A nanobody against a bacterial DUF1016 family protein

The target was a bacterial protein of the DUF1016 family. Its site was a largely helical surface that also took in a stretch of loop, with several positively charged side chains around a small nonpolar patch.

Target sequence: MKKDVKNLSEAKSADAVLPGYREFLTQLKQQIRSAQSKAALSVNRELIKLYWEIGKSIVERQIQAEWGTAVIERLSQDLRLEFPENTGFSARNLWNMRKFYQIYREHPILHQLVAEIPWGHNIVIMSKLNNPKEQAWYFRQTIEHGWSRAVLVHQIETKLYHRQVRVKLSNELAGELPDPEELRRLIEEE

Starting nanobody sequence: QVQLQESGGGLVQAGGSLKLSCTASGLTSDIYTMGWFRQIARKKREFVASINLDDGTTNYLDSVKGRFIISRDDAKNTLYLQMNSLKPEDTAVYYCAAGFDDPGGPDEDNWAYWGQGTQVTVSS

Predicted starting complex, target first:
């Protein structure tokens, strides 16, 4: 039995593509992208966990040993010297790790969300917002929609959370009167 | 809010020089990285250079090291990119960006604020 070499010839006037190859390649590309995304998420979770523990250690030492800004500068210099390929150990980023731990140590639900987004998104949310409900909302929106840093910042600065609260309040008034305390809280949260 | 405006683009012969400027308004104290990206056609924006606003640490794309110099003037809230020994492959739209990350890595998705871009064309 001869192989049918002519099917290859017909498929090839643009490229030497075998029958079914385009579907195979598409599926393989999807598998590669999925594996890369899963690996990136796993790396991100470990990075956030590390930054939490660094922040915790800094806070604990400040209580016991009264560390100040100069000690954080020295820590930054020493860490950068030891880990020159790692870009995360500026003095400012060490202060952000400390702030990250301080803000979220009392909020277990937020603690679960912070590991699901990049460190820089975490910095944006904790530096621009101070209401835990609003912070949780932006975490969830970022995770759901895969927002870039620029999109996240835009939505915060244009107050998307509060616009959604106003839409919710408007819908509740059109249906029935909401609970008076909830209504007051929704109106006053910004 | 934060606004970034690039200027100084144009047409230049290969081997020539050009200095880009980016004026910034509305910078808050939590912004501590600024940088330059470039975009050729419809490709993802490519990192060119960054500067840390706290300590002045700079980073460069390997292909521009030694030819491009990022700097800033704090008094004018202006970021600069001095581009020397320009090559045709440097032809792109150049964007100014600002961010909260340390240090502002090469991924465009990690930068919070962007200018509208300025065209640089290097003729052979």
């Amino acid at each position: 039995m001869k192989k049918d070499v002519k099917n290859l010839s017909e498929a090839k006037s643009a490229d030497a593509v075998l029958p079914g190859y385009r579907e195979f390649l598409t599926q393989l590309k999807q598998q590669i992208r999925s594996a890369q995304s899963k690996a990136a998420l796993s790396v991100n979770r470990e990075l956030i966990k590390l930054y939490w523990e660094i922040g915790k250690s800094i806070v604990e030492r400040q209580i016991q040993a009264e560390w100040g800004t100069a000690v954080i500068e020295r820590l930054s210099q020493d860490l950068r010297l030891e880990f020159p390929e790692n870009t995360g150990f500026s003095a400012r980023n060490l202060w952000n790790m400390r702030k990250f731990y301080q803000i979220y140590r009392e909020h277990p639900i937020l603690h679960q969300l912070v590991a699901e987004i990049p460190w820089g998104h975490n910095i944006v949310i904790m530096s621009k917002l101070n209401n835990p409900k609003e912070q949780a909302w932006y975490f969830r929106q970022t995770i759901e929609h895969g927002w870039s840093r620029a999109v996240l910042v835009h939505q915060i600065e244009t107050k998307l959370y509060h616009r959604q609260v106003r839409v919710k309040l408007s819908n509740e008034l059109a249906g029935e009167l909401p609970d008076p305390e909830e209504l007051r809280r929704l109106i006053e949260e910004e | 809010q934060v606004q970034l405006q690039e200027s100084g683009g144009g047409l230049v012969q290969a081997g020539g020089s050009l200095k880009l400027s980016c004026t910034a308004s509305g910078l808050t104290s939590d912004i501590y990285t600024m940088g330059w990206f470039r975009q050729i056609a419809r490709k993802k924006r490519e990192f060119v250079a960054s500067i840390n606003l706290d300590d002045g640490t700079t980073n460069y794309l390997d292909s521009v090291k030694g030819r491009f110099i990022i700097s800033r003037d704090d008094a004018k809230n202006t970021l600069y990119l001095q581009m020397n020994s320009l090559k045709p492959e440097d032809t792109a739209v150049y964007y100014c960006a600002a961010g909260f990350d340390d240090p502002g890595g090469p991924d465009e998705d990690n930068w919070a604020y962007w200018g509208q871009g300025t065209q640089v064309t290097v003729s052979s």

All structures and changes in binding described here were computed, not measured. Residues are numbered sequentially along each chain, not by an antibody scheme.

In the starting model, the binder's CDR1 and CDR2 converged on target R92 through S29, Y32 and D54, while binder D55 paired with target R80. In CDR3, F100 lay against target I123, V124 and K128, and binder D101, D109 and N110 gathered around target R149. Each trial altered the running best and was compared with it.

The first trial made the CDR3 swaps F100Y, at the ring lying on the nonpolar patch, and P103Q, at a proline that grazed target T87. Given these swaps, the variant was expected to surpass the starting design in binding. Y100 still rested on target I123 and V124, though no longer on K128, and Q103 hydrogen-bonded to the backbone of target T87. Glutamine's amide can donate a bond that proline cannot, which may have helped, but neither swap was tested alone. Both were carried forward.

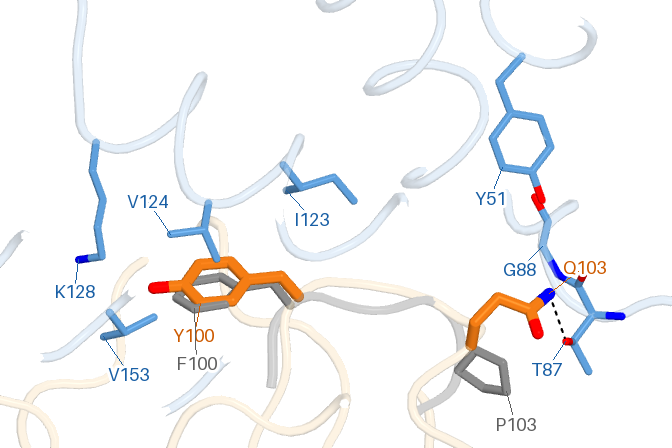
F100Y and P103Q, with old side chains in gray, new ones in orange, and target residues including T87, I123 and V124 in blue. Here and below, any dashes link polar atoms that lie close in one sampled model; the text follows the consensus of the predictions, so the two can differ.

The second trial combined Y100F with D101P. Binder Y100 touched target I123 and V124, while D101 lay against target W119 and G120, bonded to the G120 backbone and formed a salt bridge with R149. The predicted hold on the target was far looser, and the variant could not be placed reliably. Since the starting design had accommodated F100, the likelier cause was proline, which removes the charge and constrains the backbone.

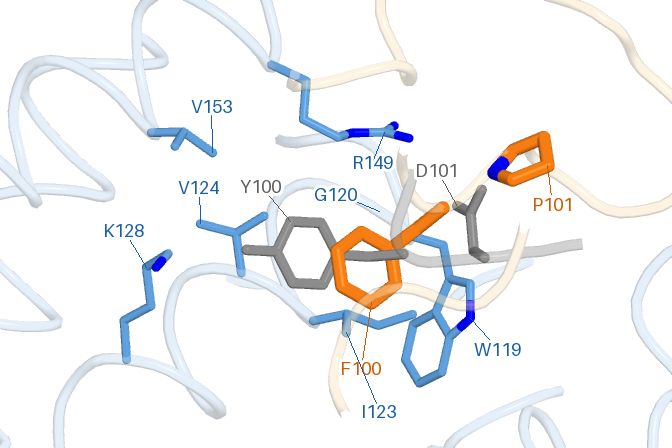
Y100F and D101P laid onto the earlier pose, near target W119, G120, I123, V124 and R149.

The third trial made Y32S in CDR1, where the tyrosine leaned on target R92. The binder with this swap was predicted to bind far less avidly than the running best. No dependable pose emerged. An aromatic ring offers a broad face to arginine's flat, charged end, and serine was probably too small to replace it.

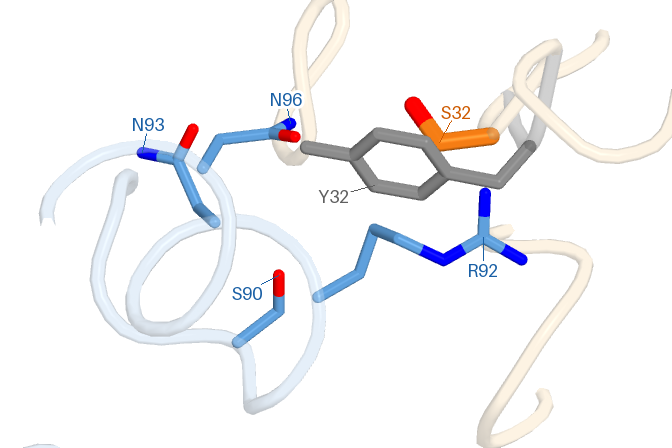
Y32S laid onto the earlier pose, with target S90, R92, N93 and N96.

The fourth trial made P106L, at a CDR3 position with no lasting target contact. The model said the swap strengthened the interface. L106 had no steady partner either, although binder D30 now rested against target S127. The contacts did not explain the gain well; removing proline may have let the loop settle more comfortably. P106L joined F100Y and P103Q in the running best.

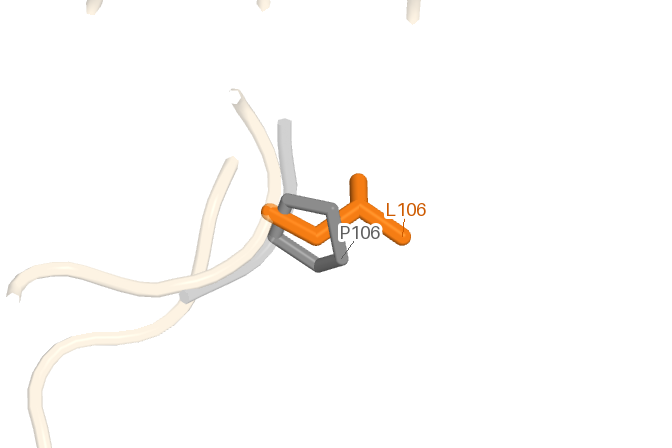
P106L, with no target residue close enough to be drawn.

The fifth trial paired Y32G with D54A. Both old residues met target R92, the tyrosine by packing and the aspartate by a salt bridge. Under this variant, interaction with the target was predicted to be strongly disfavoured, and its placement was uncertain. Removing ring and charge together presumably left the arginine with little to hold it.

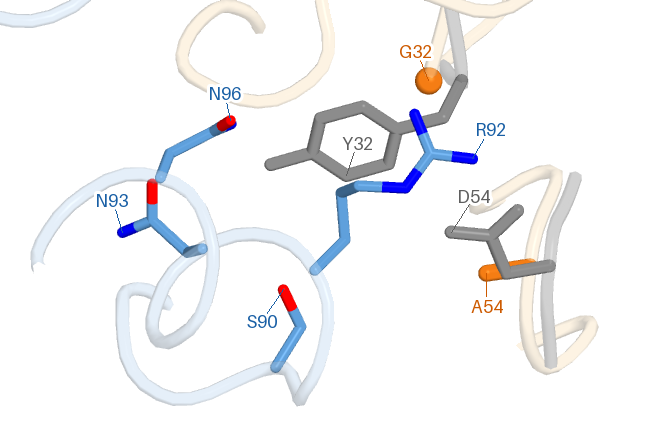
Y32G and D54A laid onto the earlier pose, with target S90, R92, N93 and N96.

The sixth trial made Y32D and N110Y. Binder Y32 lay on target R92, and N110 nestled against target R149, bonding through side chain and backbone. The swaps severely compromised predicted affinity. The binder shifted, with D32 forming a salt bridge to target R149, Y110 touching target S148, and S29 bonding to target N96 and S127. Binder D30, D55 and Y100 lost their respective contacts with target S127, R80 and I123. The new bonds apparently could not make up for the arrangement they displaced.

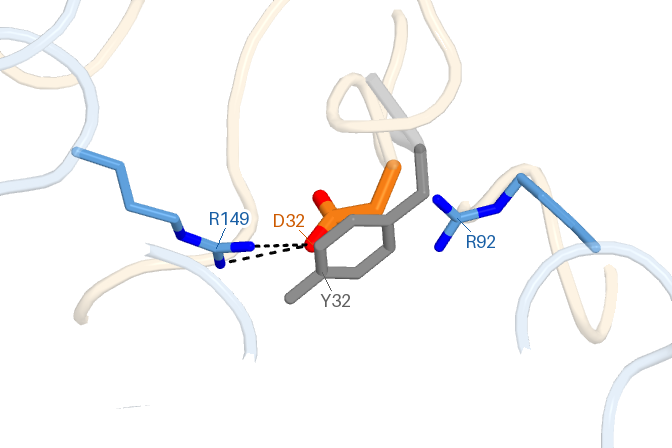
Y32D with target R92 and R149, the old binder laid onto the new pose.

The seventh trial made W111Y and A112S in CDR3. W111 shared a backbone hydrogen bond with target A150, and A112 brushed target R149, A150 and V153. Given these swaps, the variant was expected to fall far short of the running best. It had no trustworthy pose. Tyrosine can make the same backbone bond, so the original side chains may have mattered for positioning this stretch of the loop.

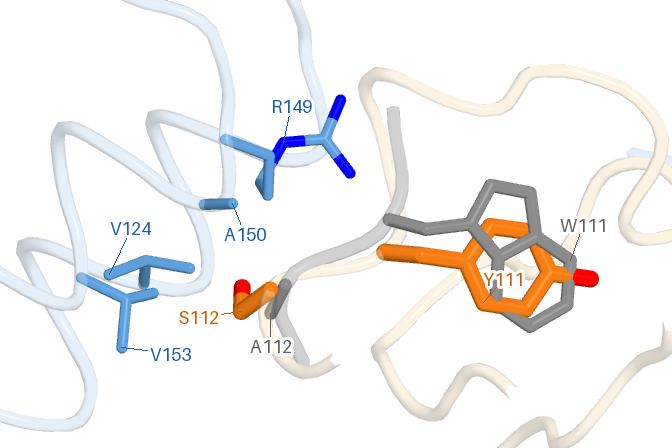
W111Y and A112S laid onto the earlier pose, with target V124, R149, A150 and V153.

The eighth trial made N52T in CDR2, where the asparagine only skimmed target R80 and S90. The computed hold became much looser, with no well-defined placement. Such light contacts did not account for so large a loss. Asparagine may have supported the turn carrying binder D54 and D55.

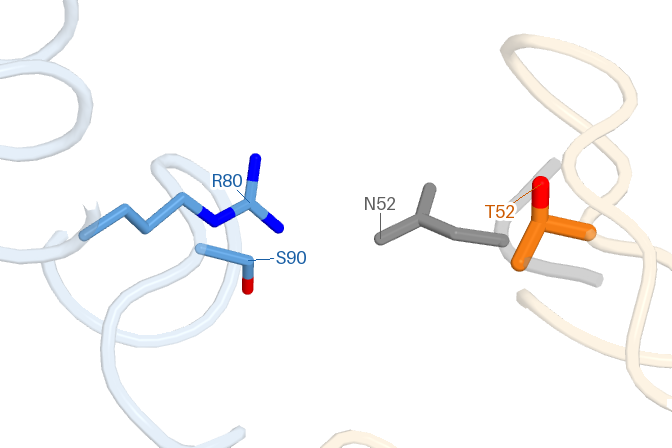
N52T with target R80 and S90.

The ninth trial made Y32W, exchanging the ring on target R92 for a larger one. The resulting binder was expected to bind much less avidly than the running best, and its position was unresolved. Aromatic character alone was evidently insufficient. Taken with Y32S, this suggested a need for tyrosine's particular size and shape, or perhaps its hydroxyl at that reach.

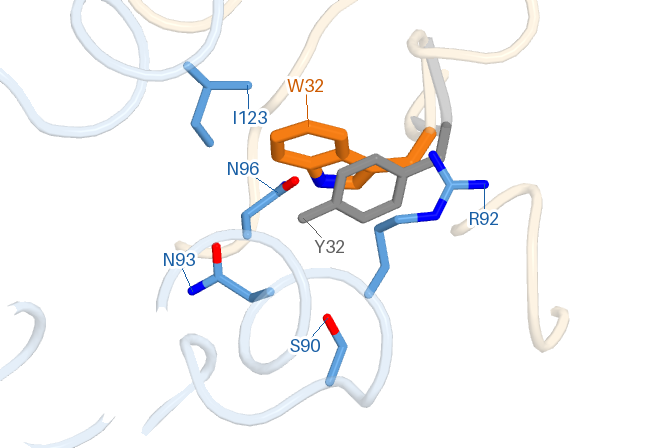
Y32W laid onto the earlier pose, with target S90, R92, N93, N96 and I123.

The tenth trial combined D30H and D101L. Binder D30 rested on target S127, while D101 touched target G120 and paired with R149. The model said the swaps greatly weakened the interface, and it offered no reliable pose. Leucine, like proline earlier, could not supply the salt bridge, a plausible shared cause, though the histidine may also have contributed.

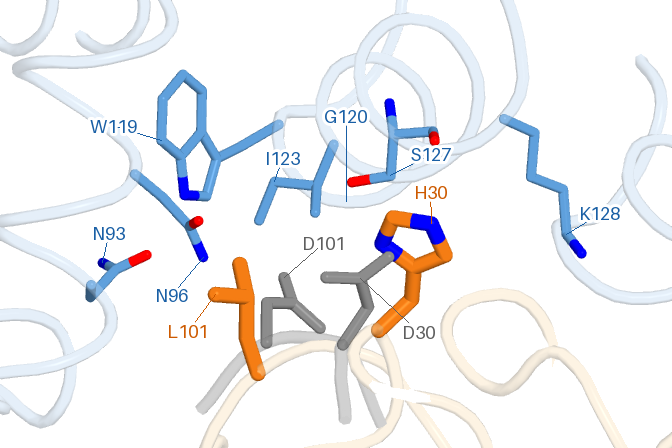
D30H and D101L laid onto the earlier pose, with target residues including W119, G120 and S127.

The eleventh trial made D30S and D54Y, replacing the aspartates that touched target S127 and paired with target R92, respectively. Interaction with the target was computed to be heavily disfavoured. No new contacts could be assigned with confidence. Losing negative charge beside a basic site, or crowding it with tyrosine, could explain this, but the two swaps' effects were not separated.

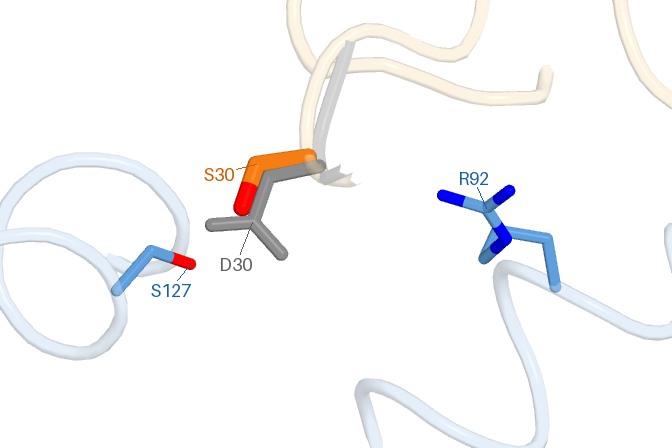
D30S laid onto the earlier pose, with target R92 and S127.

The twelfth trial made S29M in CDR1, where serine bonded to target R92 through its backbone. The swap sharply reduced predicted affinity and left the pose in doubt. Methionine has the same backbone groups, so that contact gave no clear explanation. A change in the loop's preferred shape was one possibility.

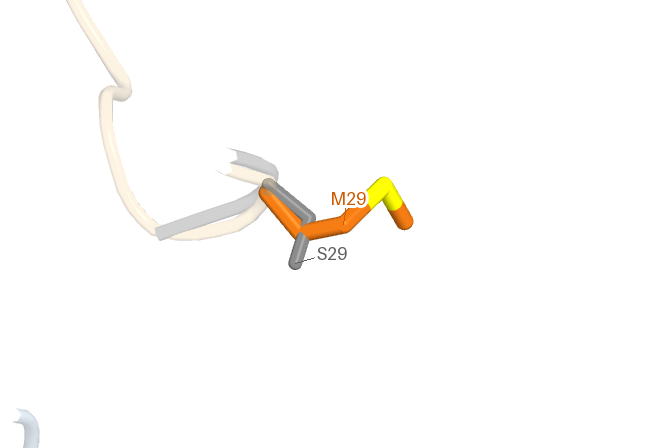
S29M laid onto the earlier pose, with no target residue close enough to be drawn.

The thirteenth trial made D102L and W111K. Binder D102 lay against target G88 and bonded to both the side chain and backbone of S90, while W111 made its backbone bond to target A150. The variant was expected to trail the running best by a wide margin, and no convincing pose was found. Leucine's side chain cannot accept aspartate's hydrogen bonds, and lysine would bring positive charge near target R149; either could have hurt.

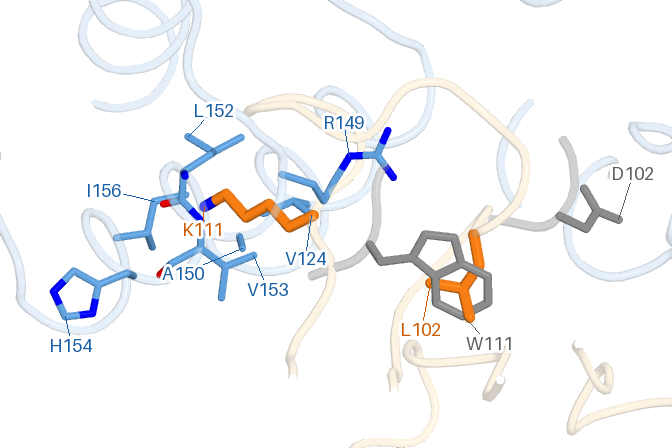
D102L and W111K laid onto the earlier pose, with target residues including R149, A150 and V153.

The fourteenth trial made Q103E and G104P. In the running best, Q103 now touched and hydrogen-bonded to target Y51, and G104 had no regular partner. The modelled hold was far looser. E103 lay against target T87 instead, and P104 made no steady contact. Binder Y100 gained a bond to target K128 but left I123, while binder D30 and D101 came away from target S127 and G120. Glutamate's inability to donate a hydrogen bond, or proline's stiffness, may have unsettled CDR3.

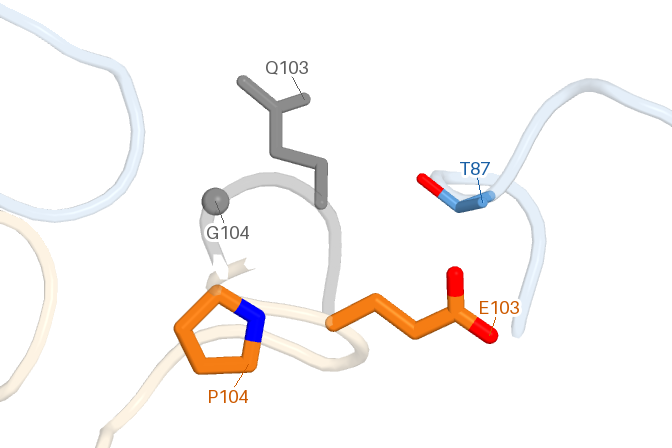
Q103E and G104P with target T87, the old binder laid onto the new pose.

The fifteenth trial paired S29Y with N110Y. The binder's S29 backbone bonded to target R92, and N110 both touched and bonded to target R149. This binder was predicted to bind less avidly than the running best. Both backbone bonds survived, and Y110 lay against target P118 and R149, but the side-chain bond to R149 was gone, a possible source of the loss. That Y29 kept its contact also argued against bulk alone as the trouble with S29M.

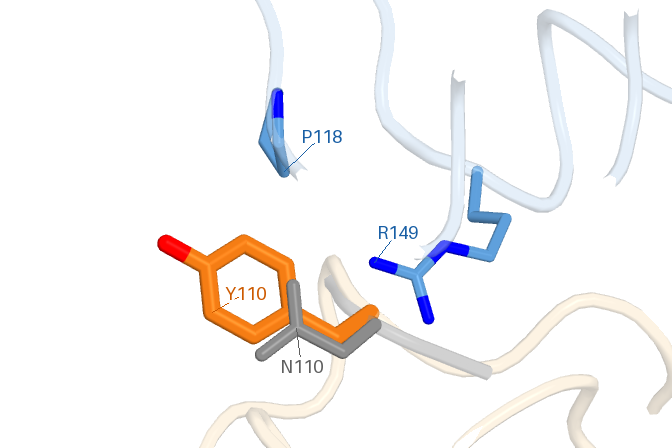
N110Y with target P118 and R149.

The sixteenth trial made A112L, enlarging a residue in light contact with target R149, A150 and V153. According to the model, the interface became much weaker, with no settled pose. Alanine's slight contact probably reflected a small residue in a tight space, with too little room for leucine.

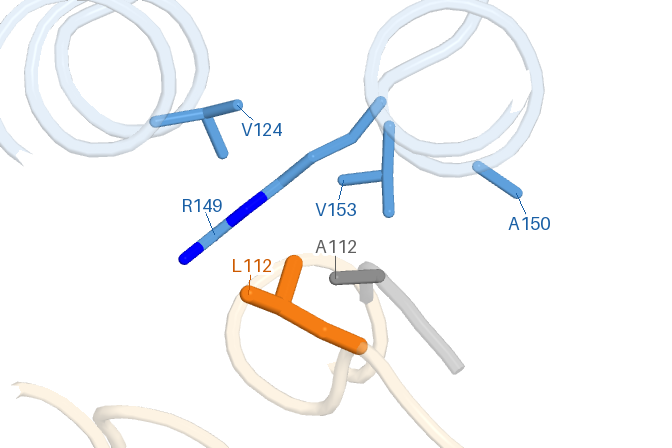
A112L with target V124, R149, A150 and V153.

The seventeenth trial made D55T in CDR2, at the salt bridge with target R80. Under this variant, binding was predicted to be strongly disfavoured, and the binder could not be positioned with confidence. Neutral threonine cannot form that bridge, and as a lone swap it gave the most direct suggestion that charge pairing mattered here.

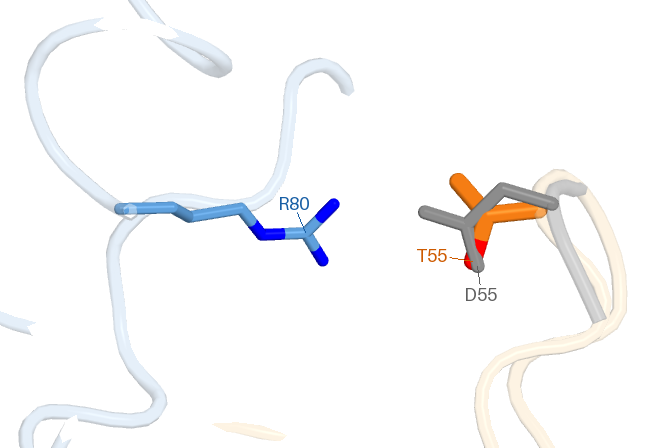
D55T laid onto the earlier pose, with target R80.

The overall best was the design from the fourth trial, carrying F100Y, P103Q and P106L. It was predicted to bind far better than the starting nanobody, and its interface was modelled with confidence.

Final nanobody sequence: QVQLQESGGGLVQAGGSLKLSCTASGLTSDIYTMGWFRQIARKKREFVASINLDDGTTNYLDSVKGRFIISRDDAKNTLYLQMNSLKPEDTAVYYCAAGYDDQGGLDEDNWAYWGQGTQVTVSS

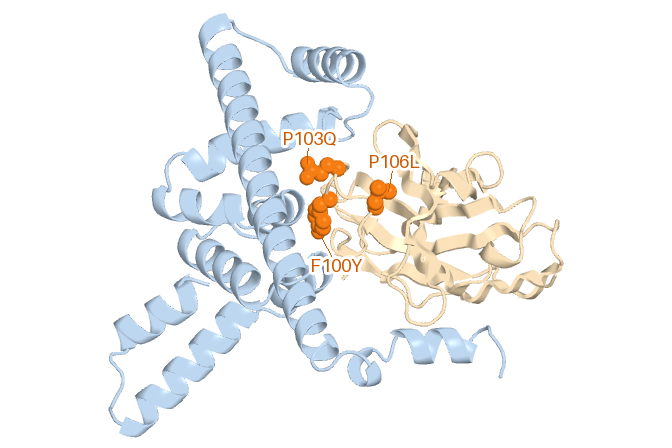
The whole final complex, with the target in pale blue, the binder in pale orange and side chains that differ from the start as orange spheres.

The predictions favoured a binder that met the target's arginines with acidic side chains: D54 for target R92, D55 for R80 and D101 for R149. They also favoured tyrosine at binder position 32 against target R92, and hydrogen-bonding side chains at binder D102, Q103 and N110, facing target S90, Y51 and R149. An aromatic ring at binder position 100 covered target I123 and V124. The backbones of binder D109 and W111 fastened CDR3 to target R149 and A150, and binder Y113, never varied, reached target K128, V153 and E157. Many of these preferences rested on paired swaps or modelled contacts alone, with the firmest evidence at Y32 and D55.

The predicted gains came from variants that replaced CDR3 prolines while keeping this network. The changes to avoid were removing the binder's interface aspartates, shrinking or enlarging Y32 and, more tentatively, adding prolines to CDR3 or replacing W111. The predictions also favoured keeping binder S29, N52 and A112, where a faint or backbone-only contact did not mean that the side chain was free to change.